The target is an Hpt domain-containing protein from Spirochaetia.

Target sequence, possibly a single domain of the protein: MVPRALPSSSSMKVEISKDLEDLIPGYLDGIRKTVNDYKDFLSRDDWENLRVHGHRMKGSGGGYGFHFLTEKGKQIEDAAKEKDGDSIKAAITELDEYLGTLEIEFVDSEDW

Starting antibody Fv, numbered sequentially along its heavy (H:) and light (L:) chains: VH: QVQLQESGPGLVKPSETLSLTCTVSGFSISNRELHWVRQAPGKGLEWLGVILGDGYTDYNTPFTSRLTISVDTSKNQFSLKLSSVTAADTAVYYCARYGEGAAVHWGQGTLVTVSS VL: EIVLTQSPDFQSVTPKEKVTITCRASQSVDILLHWYQQKPDQSPKLLIKHASTSVSGIPSRFSGSGSGTDFTLTINSLEAEDAATYYCQQMFDRPITFGQGTKLEIK

Structure prediction before any mutation:
């Protein structure tokens, strides 16, 4: 029985406040819907909805503690302003992978 | 004991660059959310921007062309540069560590006056 | 941009009274709203996080309530040391914004 170093079971481990635990499933369900909506908006060249929903993801990601969502939301918002569909498609692909591999550890505030 | 301490010149001439450093002790900045917030004399709090430990930044819209936030993990410091300053940039500047969406630790603040 | 409107702007209060301060958001911020206290010539200090969660080291007379758009900070039995300006702050959407502040003075 060889103890091994604690394996990194996911590259997408995120620490979230226990205060938010009950809200997280609903928030992530909404995010998954938004990512699917990005695909539809992009297929229709709907740059304004890409910009608006990208902006919302950028804001809410940071508020809930999902910094990756903030990064991709900013990328989509900025790319929509420039009508850069390739950048948006790349962000959507990364978002799908992130959401599929996400592991959440709910923690107490380290600074109460 | 967590401490954040702002440092830099207290007087900056118009059109020049305001440059501040936040020195952090009591935690490593490499995995933390680090913000700059300012407060003009007699006014409320204004969020400037954030840097994550990996170097990712996001800035408040009015500042996107003038603001740069950077991190030096080897010195446990992060910095603010605000270019092309005017008198409207006179304020107390705070560095803050955010935890789970709230500013849990604040520096003492440093007043920067923009004047000829 | 989410605007946070506090009420009142200013209040002169007597020690031991109950004080309430409100914060109204221009759109829902869920529970991603925080309260800070700032005494003269000091940096802000976190009082309440996530609308109602107490913060270690903060006197139990401070409490918060609300969700969505309407939030309240309550001080049960005010102390003289509570003279300060109080700010709400939302983290739901960028830019991060603060309320305009509520100044409490002690009579």
């Amino acid at each position: 029985m060889v103890p091994r170093a604690l394996p990194s079971s996911s590259s997408m481990k995120v620490e979230i406040s226990k205060d938010l635990e009950d809200l997280i499933p609903g928030y992530l369900d909404g995010i998954r819907k938004t990512v699917n909506d990005y695909k539809d908006f992009l297929s229709r060249d709907d740059w304004e909805n890409l910009r608006v929903h990208g902006h919302r993801m950028k804001g809410s990601g940071g508020g809930y503690g999902f910094h990756f969502l903030t990064e991709k939301g900013k990328q989509i918002e900025d790319a929509a302003k420039e009508k850069d569909g390739d950048s948006i498609k790349a962000a959507i692909t990364e978002l799908d992978e992130y959401l599929g591999t996400l592991e959440i550890e709910f923690v107490d505030s380290e600074d109460w | 004991q967590v401490q954040l301490q702002e440092s830099g010149p207290g007087l900056v001439k118009p059109s020049e660059t305001l440059s501040l450093t936040c020195t952090v002790s009591g935690f490593s900045i490499s995995n933390r959310e680090l913000h700059w917030v300012r407060q003009a004399p007699g006014k409320g709090l204004e969020w400037l921007g954030v840097i994550l430990g990996d170097g990712y930044t996001d800035y408040n819209t009015p500042f996107t062309s003038r603001l740069t936030i950077s991190v030096d993990t080897s010195k446990n410091q992060f910095s603010l540069k605000l270019s092309s300053v005017t008198a409207a940039d006179t304020a107390v500047y705070y560095c803050a560590r955010y935890g789970e969406g709230a500013a849990v630790h604040w520096g003492q603040g440093t007043l920067v006056t923009v004047s000829s | 941009e989410i605007v946070l409107t506090q009420s009142p702007d200013f209040q002169s209060v007597t020690p031991k009274e109950k004080v309430t301060i409100t914060c109204r958001a221009s759109q829902s911020v869920d529970i991603l709203l925080h309260w800070y206290q700032q005494k003269p010539d000091q940096s802000p200090k976190l009082l309440i996080k996530h609308a109602s969660t107490s913060v270690s080291g903060i006197p139990s007379r401070f409490s918060g309530s609300g969700s969505g758009t309407d939030f309240t900070l309550t001080i049960n039995s005010l102390e003289a040391e509570d003279a300060a300006t109080y700010y709400c702050q939302q983290m739901f959407d960028r830019p991060i914004t603060f309320g305009q502040g509520t100044k409490l003075e002690i009579k």

All structures and binding effects described here are predicted by computation, and none has been measured.

What happens if we combine E to S at position H:100, I to G at L:31, L to Y at L:32 and T to Q at L:53? The variant ranks worse than the start. Originally, H:E100 rests against target S17 and S109, L:I31 against target L20 and L23, L:L32 against target G63 and Y64, and L:T53 against target D19. The variant has no reliable pose, so its contacts are unknown. Removing a hydrophobic side chain from beside two leucines is a plausible cost, but any of the four edits could be responsible.

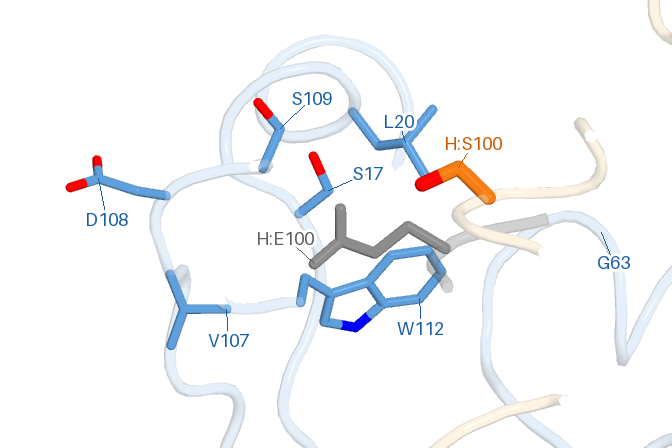
E to S at position H:100 near target S17 and S109, with the old side chain gray, the new one orange and target residues blue. Throughout, dashed lines are the polar contacts of just the one model drawn; some don't hold up in repeat predictions, and the text doesn't count them.

How does a single edit in CDR-H2 fare, T to Q at position H:57? It is predicted to diminish binding. The threonine only grazes target K74, and the glutamine variant cannot be placed with confidence. So faint a contact does not explain the loss.

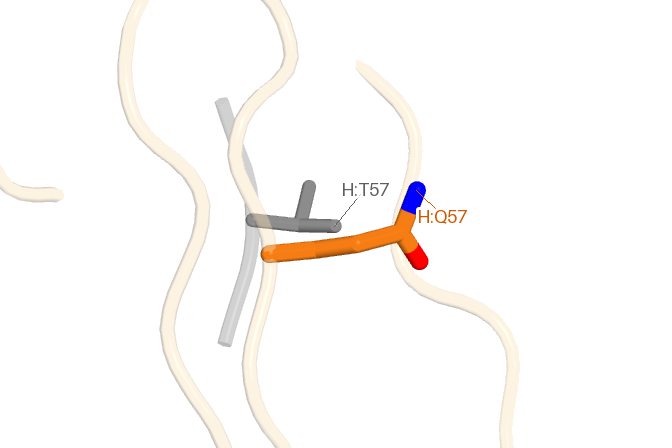
T to Q at position H:57, with no target residue close enough to be drawn.

What about Y to W at position H:56 and T to R at H:57, together with K to A at L:49 and H to L at L:50? Predicted affinity decreases. In the start, H:Y56 lies across target T70, E71 and K74. The framework residue L:K49 forms a salt bridge with target D19 and a hydrogen bond with target S109, while L:H50 hydrogen-bonds to that same aspartate. No dependable pose emerges, but alanine and leucine side chains cannot make these polar bonds, which may be part of the cost.

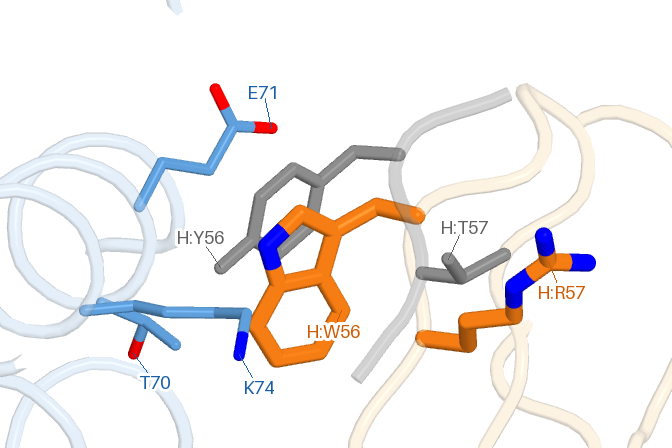
Y to W at position H:56 and T to R at H:57, with target T70, E71 and K74.

How does CDR-L1 respond to an aromatic ring, L to F at position L:32? This step ranks worse than the start. The leucine sits against target G63 and Y64, where glycine's lack of a side chain lets a neighbor come close to the helix backbone. A rigid ring may fit that surface poorly, although the new pose is too uncertain to show it.

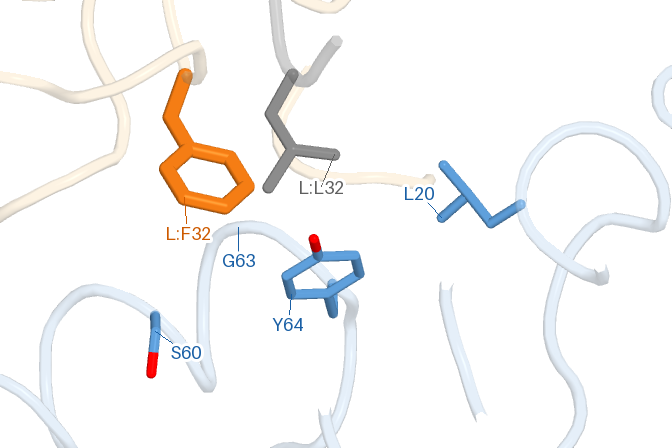
L to F at position L:32, with target L20, S60, G63 and Y64.

And a smaller side chain, L to V at position L:32? Predicted affinity decreases again, with no trustworthy pose. Valine is shorter and branches next to the backbone, so it may fail to reach target G63 and Y64. Together with phenylalanine, it suggests that hydrophobicity alone is not enough here.

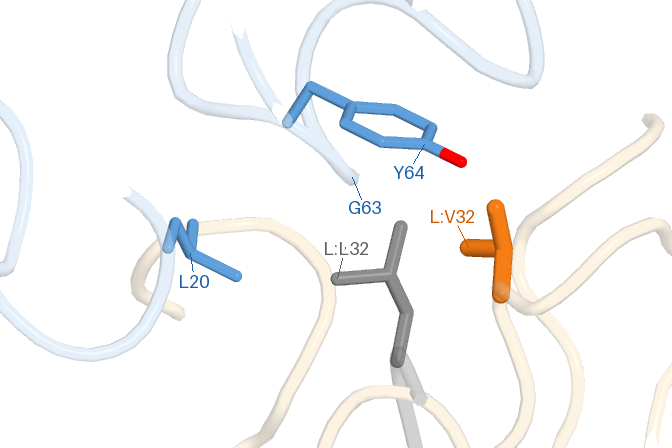
L to V at position L:32, with target L20, G63 and Y64.

What does a polar side chain do, L to Q at position L:32? It ranks about the same, and the start remains the best design so far. Glutamine covers target G63 and Y64 as leucine does. Elsewhere, H:E100 picks up target L20, and L:M91 lets go of target G63. Leucine and glutamine have broadly similar size and neither branches at the first side-chain carbon, so shape seems to matter more than polarity.

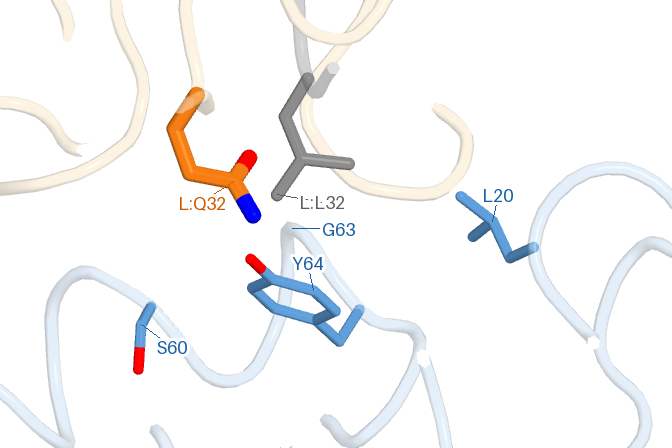
L to Q at position L:32, with target L20, S60, G63 and Y64.

Moving to CDR-H3, what follows from G to R at position H:99? This edit is predicted to boost binding greatly, and it gives the new best design so far. The glycine has no steady contact, whereas the arginine reaches W112 in a target loop. Its long chain and flat, charged tip are well suited to lying against a tryptophan ring. The pose also shifts: H:L52 meets target E71, H:E100 meets target L20, and L:M91 leaves target G63. The gain may reflect both the new contact and this resettling.

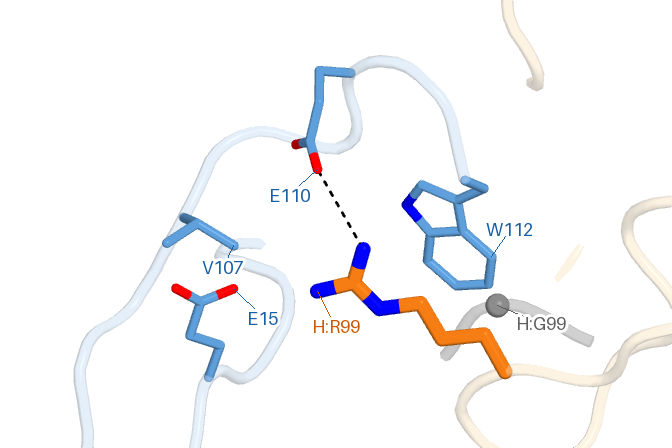
G to R at position H:99, with target E15, V107, E110 and W112.

With H:R99 carried forward, what does E to S at position H:100 do alone? It ranks worse than the best design so far. The glutamate now hydrogen-bonds to both the backbone and side chain of target S17 and leans on target L20 and G65. Serine merely brushes this area. Losing those interactions may contribute, and the return of L:M91 to target G63 does not make up the difference.

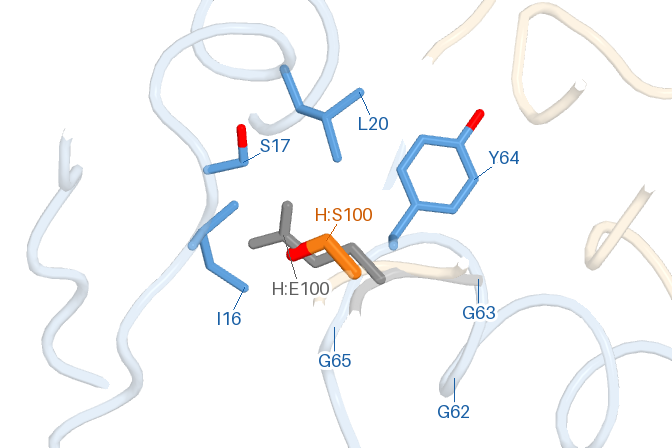
E to S at position H:100, with target residues including S17, L20 and G65.

Suppose we take L to G at position H:52, D to N at H:58, D to G at L:93 and R to S at L:94 together? The combination is predicted to diminish binding. H:G52 gives up the leucine's contacts with target H67 and E71. In CDR-L3, both edited positions lose their hydrogen bonds to target H55, and L:S94 only skims target K58, where the arginine rests. H:N58 does settle against target K74, and some contacts appear elsewhere. The trimmed side chains probably outweigh these gains, though their shares cannot be separated.

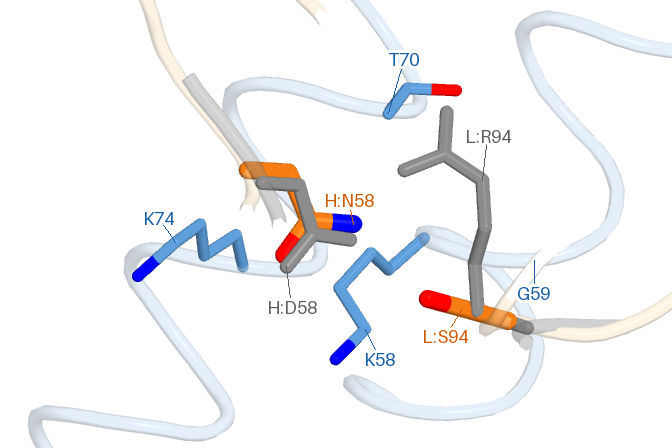
R to S at position L:94 and D to N at H:58, with target K58, G59, T70 and K74.

What is the effect of removing one hydroxyl, Y to F at position H:56? Predicted affinity increases, and H:F56 joins H:R99 in the best design so far. The ring still spans T70, E71 and K74 on a target helix, and nearby H:D58 gains contact with target K58. The ring thus appears to be the useful part. A hydroxyl that sheds water without finding a partner can be costly, but that explanation is only an inference.

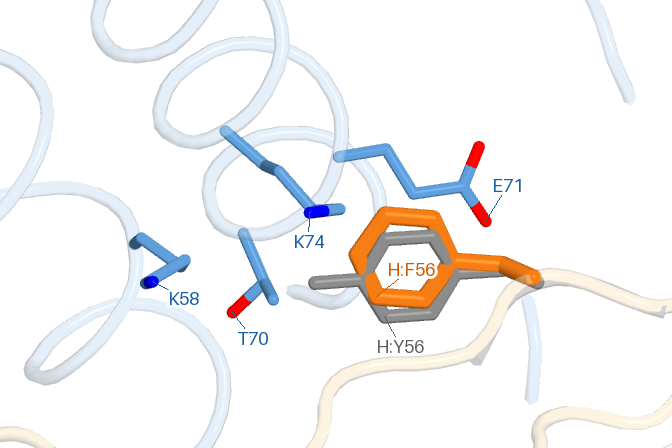
Y to F at position H:56, with target K58, T70, E71 and K74.

Where do we land with R to H at position H:32, D to N at H:54, V to I at H:104 and M to T at L:91? The variant ranks better, and all four edits are carried forward. H:D54 holds a negative charge close to target E71, whereas neutral H:N54 hydrogen-bonds to it. H:I104 turns the valine's glancing touch on target W112 into real packing. Neither residue at H:32 contacts the target steadily, and L:T91 trades the methionine's hold on target G62 for faint contacts nearby. Meanwhile, H:D58 gains target K74, and L:K49 regains its hydrogen bond to target S109. Relieved repulsion and fuller packing are both reasonable explanations, but no edit is tested alone.

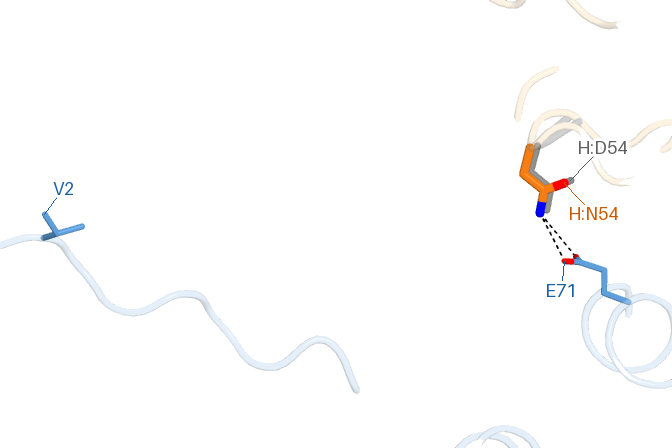
D to N at position H:54, with target V2 and E71.

What comes of F to P at position H:56? It ranks far worse than the best design so far. Proline still touches target E71 and K74 but loses target T70. The neighbors suffer too: H:N54 loses its hydrogen bond to target E71, and H:D58 parts from target K74. Proline probably both removes a broad packing surface and constrains the loop that positions these residues.

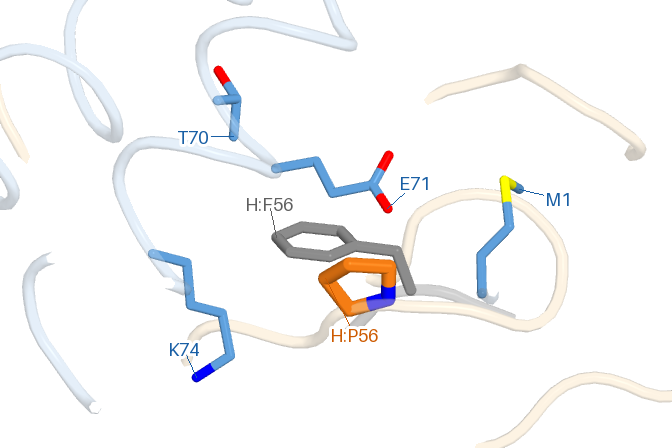
F to P at position H:56, with target T70, E71 and K74.

How about N to A at position H:31, D to E at H:58, R to M at H:99 and H to G at L:50? Predicted affinity decreases sharply. H:E58 keeps the salt bridge to target K58 but loses target K74, H:M99 still lies against target W112, and position H:31 stays peripheral. L:G50 abandons the histidine's hydrogen bond to target D19 and its contact with target L20. Hydrogen bonds also disappear between H:E100 and the target S17 side chain, and between L:K49 and target S109. The damage looks widespread and cannot be pinned on one edit.

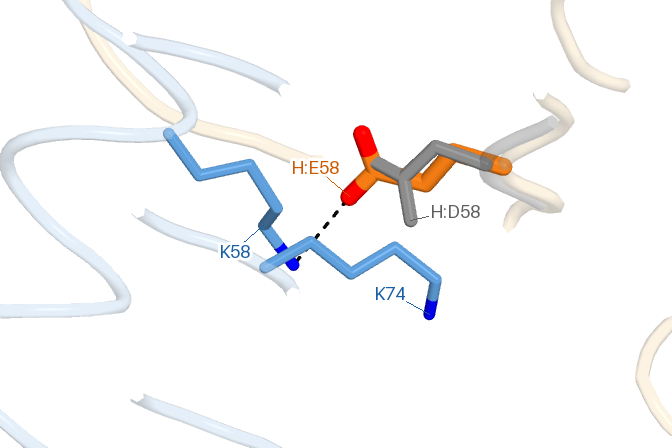
D to E at position H:58, with target K58 and K74.

How does L to Q at position L:32 behave in this updated design? Predicted binding is again essentially unchanged, so leucine stays. Glutamine keeps the contacts with target G63 and Y64 and now adds a hydrogen bond to the backbone of that glycine. An extra bond need not bring a net gain, perhaps because the amide gives up bonds to water to make it.

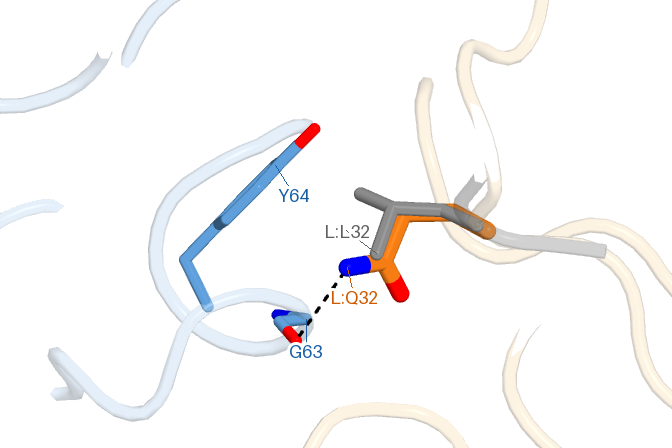
L to Q at position L:32, with target G63 and Y64.

What should we expect from F to T at position H:56, D to E at H:58, R to E at H:99 and G to Q at H:101? This step is predicted to diminish binding greatly, and it yields no reliable pose. It removes the ring lying on target T70, E71 and K74, lengthens the partner of target K58, reverses the charge beside target W112, and adds bulk near target G62 and G63. Any of these could hurt, and two replace residues that were favorable as single edits.

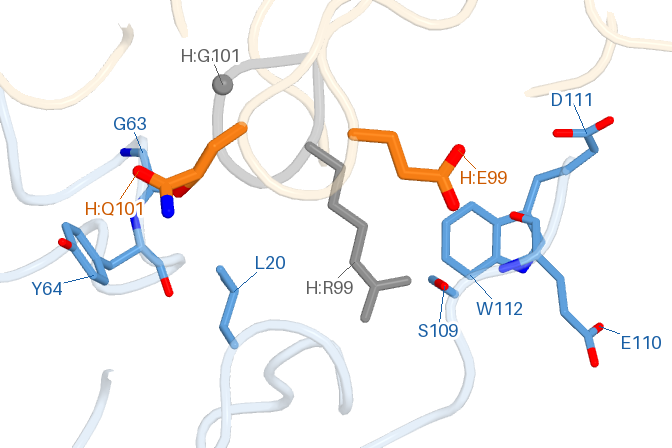
G to Q at position H:101 and R to E at H:99, with target residues including G63, Y64 and W112.

And if the edits are E to N at position H:33, E to T at H:100, K to T at L:49 and H to Y at L:50? The result ranks far worse. H:N33 preserves a hydrogen bond to target H67 but not the packing against it. H:T100 loses the bonds to target S17, and L:T49 loses target S109 and W112. L:Y50 lies against target S17, D19 and L20 without the histidine's hydrogen bond to the aspartate. The combined loss of polar partners is a likely cause.

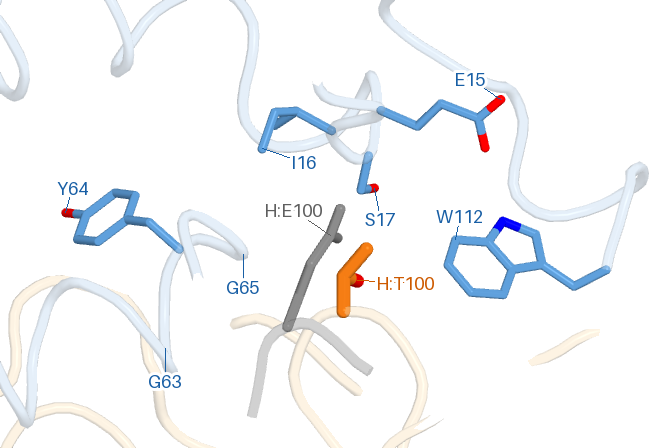
E to T at position H:100, with target residues including S17, G65 and W112.

What does moving a branch point do, I to L at position H:104? Predicted affinity holds roughly level, and isoleucine is retained. Leucine has no steady contact with target W112, while L:F92 gains packing against target S60. Either these changes offset each other or the isoleucine's contact contributes little.

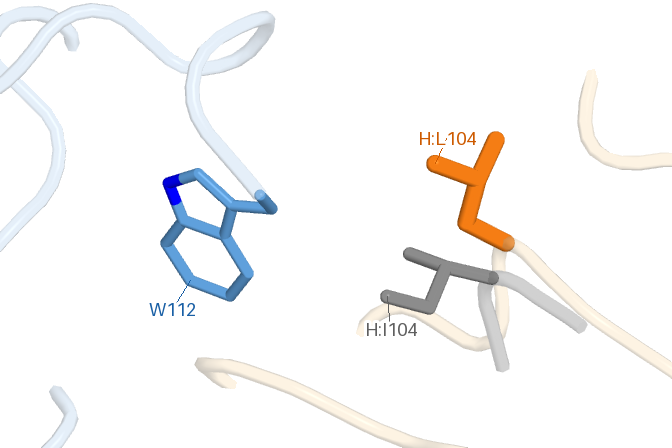
I to L at position H:104, with target W112.

What happens with E to G at position H:100? It ranks about the same as the best design so far, and the glutamate stays. Glycine loses the hydrogen bonds to target S17 and the packing on target L20 and W112, but it also removes a negative charge near target D19. In addition, H:R99 gains a salt bridge with target E15, and L:L32 reaches target L20. These changes may balance out. Serine ranks worse in an earlier design, so glycine's flexibility or the changed surroundings may matter, but the glutamate's bonds do not appear indispensable.

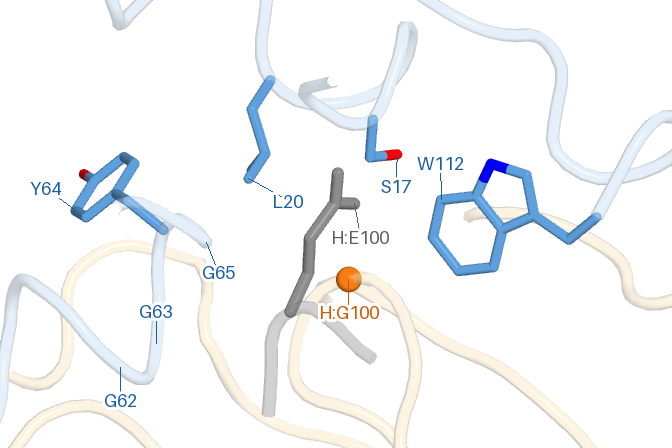
E to G at position H:100, with target residues including S17, L20 and W112.

The overall best design comes from step 11 and ranks far better than the start, with a confidently predicted interface. It carries R to H at position H:32, D to N at H:54, Y to F at H:56, G to R at H:99, V to I at H:104 and M to T at L:91.

Its sequence is: VH: QVQLQESGPGLVKPSETLSLTCTVSGFSISNHELHWVRQAPGKGLEWLGVILGNGFTDYNTPFTSRLTISVDTSKNQFSLKLSSVTAADTAVYYCARYREGAAIHWGQGTLVTVSS VL: EIVLTQSPDFQSVTPKEKVTITCRASQSVDILLHWYQQKPDQSPKLLIKHASTSVSGIPSRFSGSGSGTDFTLTINSLEAEDAATYYCQQTFDRPITFGQGTKLEIK

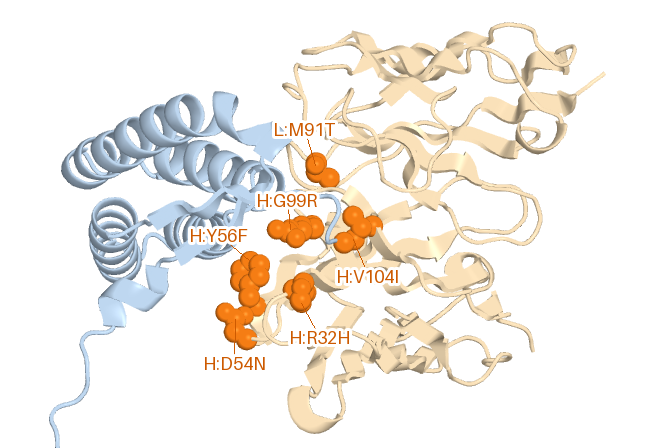
The whole final complex, with the target pale blue, the binder pale orange and side chains that differ from the start as orange spheres.

So what does this target want from a binder? The predictions most clearly favor arginine at H:99, reaching target W112, and phenylalanine at H:56, lying across target T70, E71 and K74. At L:32 they favor a medium-sized side chain, leucine or glutamine, against target G63 and Y64.

With less certainty, because the evidence comes from grouped edits, they favor a neutral hydrogen-bonding residue at H:54 beside target E71 and an acid at H:58 facing target K58. The same holds for keeping H:E33 and H:L52 on target H67, L:K49 and L:H50 as polar partners of target S109 and D19, and L:D93 and L:R94 by target H55 and K58.

The predictions tolerate leucine at H:104 and glycine at H:100. They argue against proline at H:56, glutamine at H:57, serine at H:100, phenylalanine or valine at L:32, and stripping several polar contacts at once.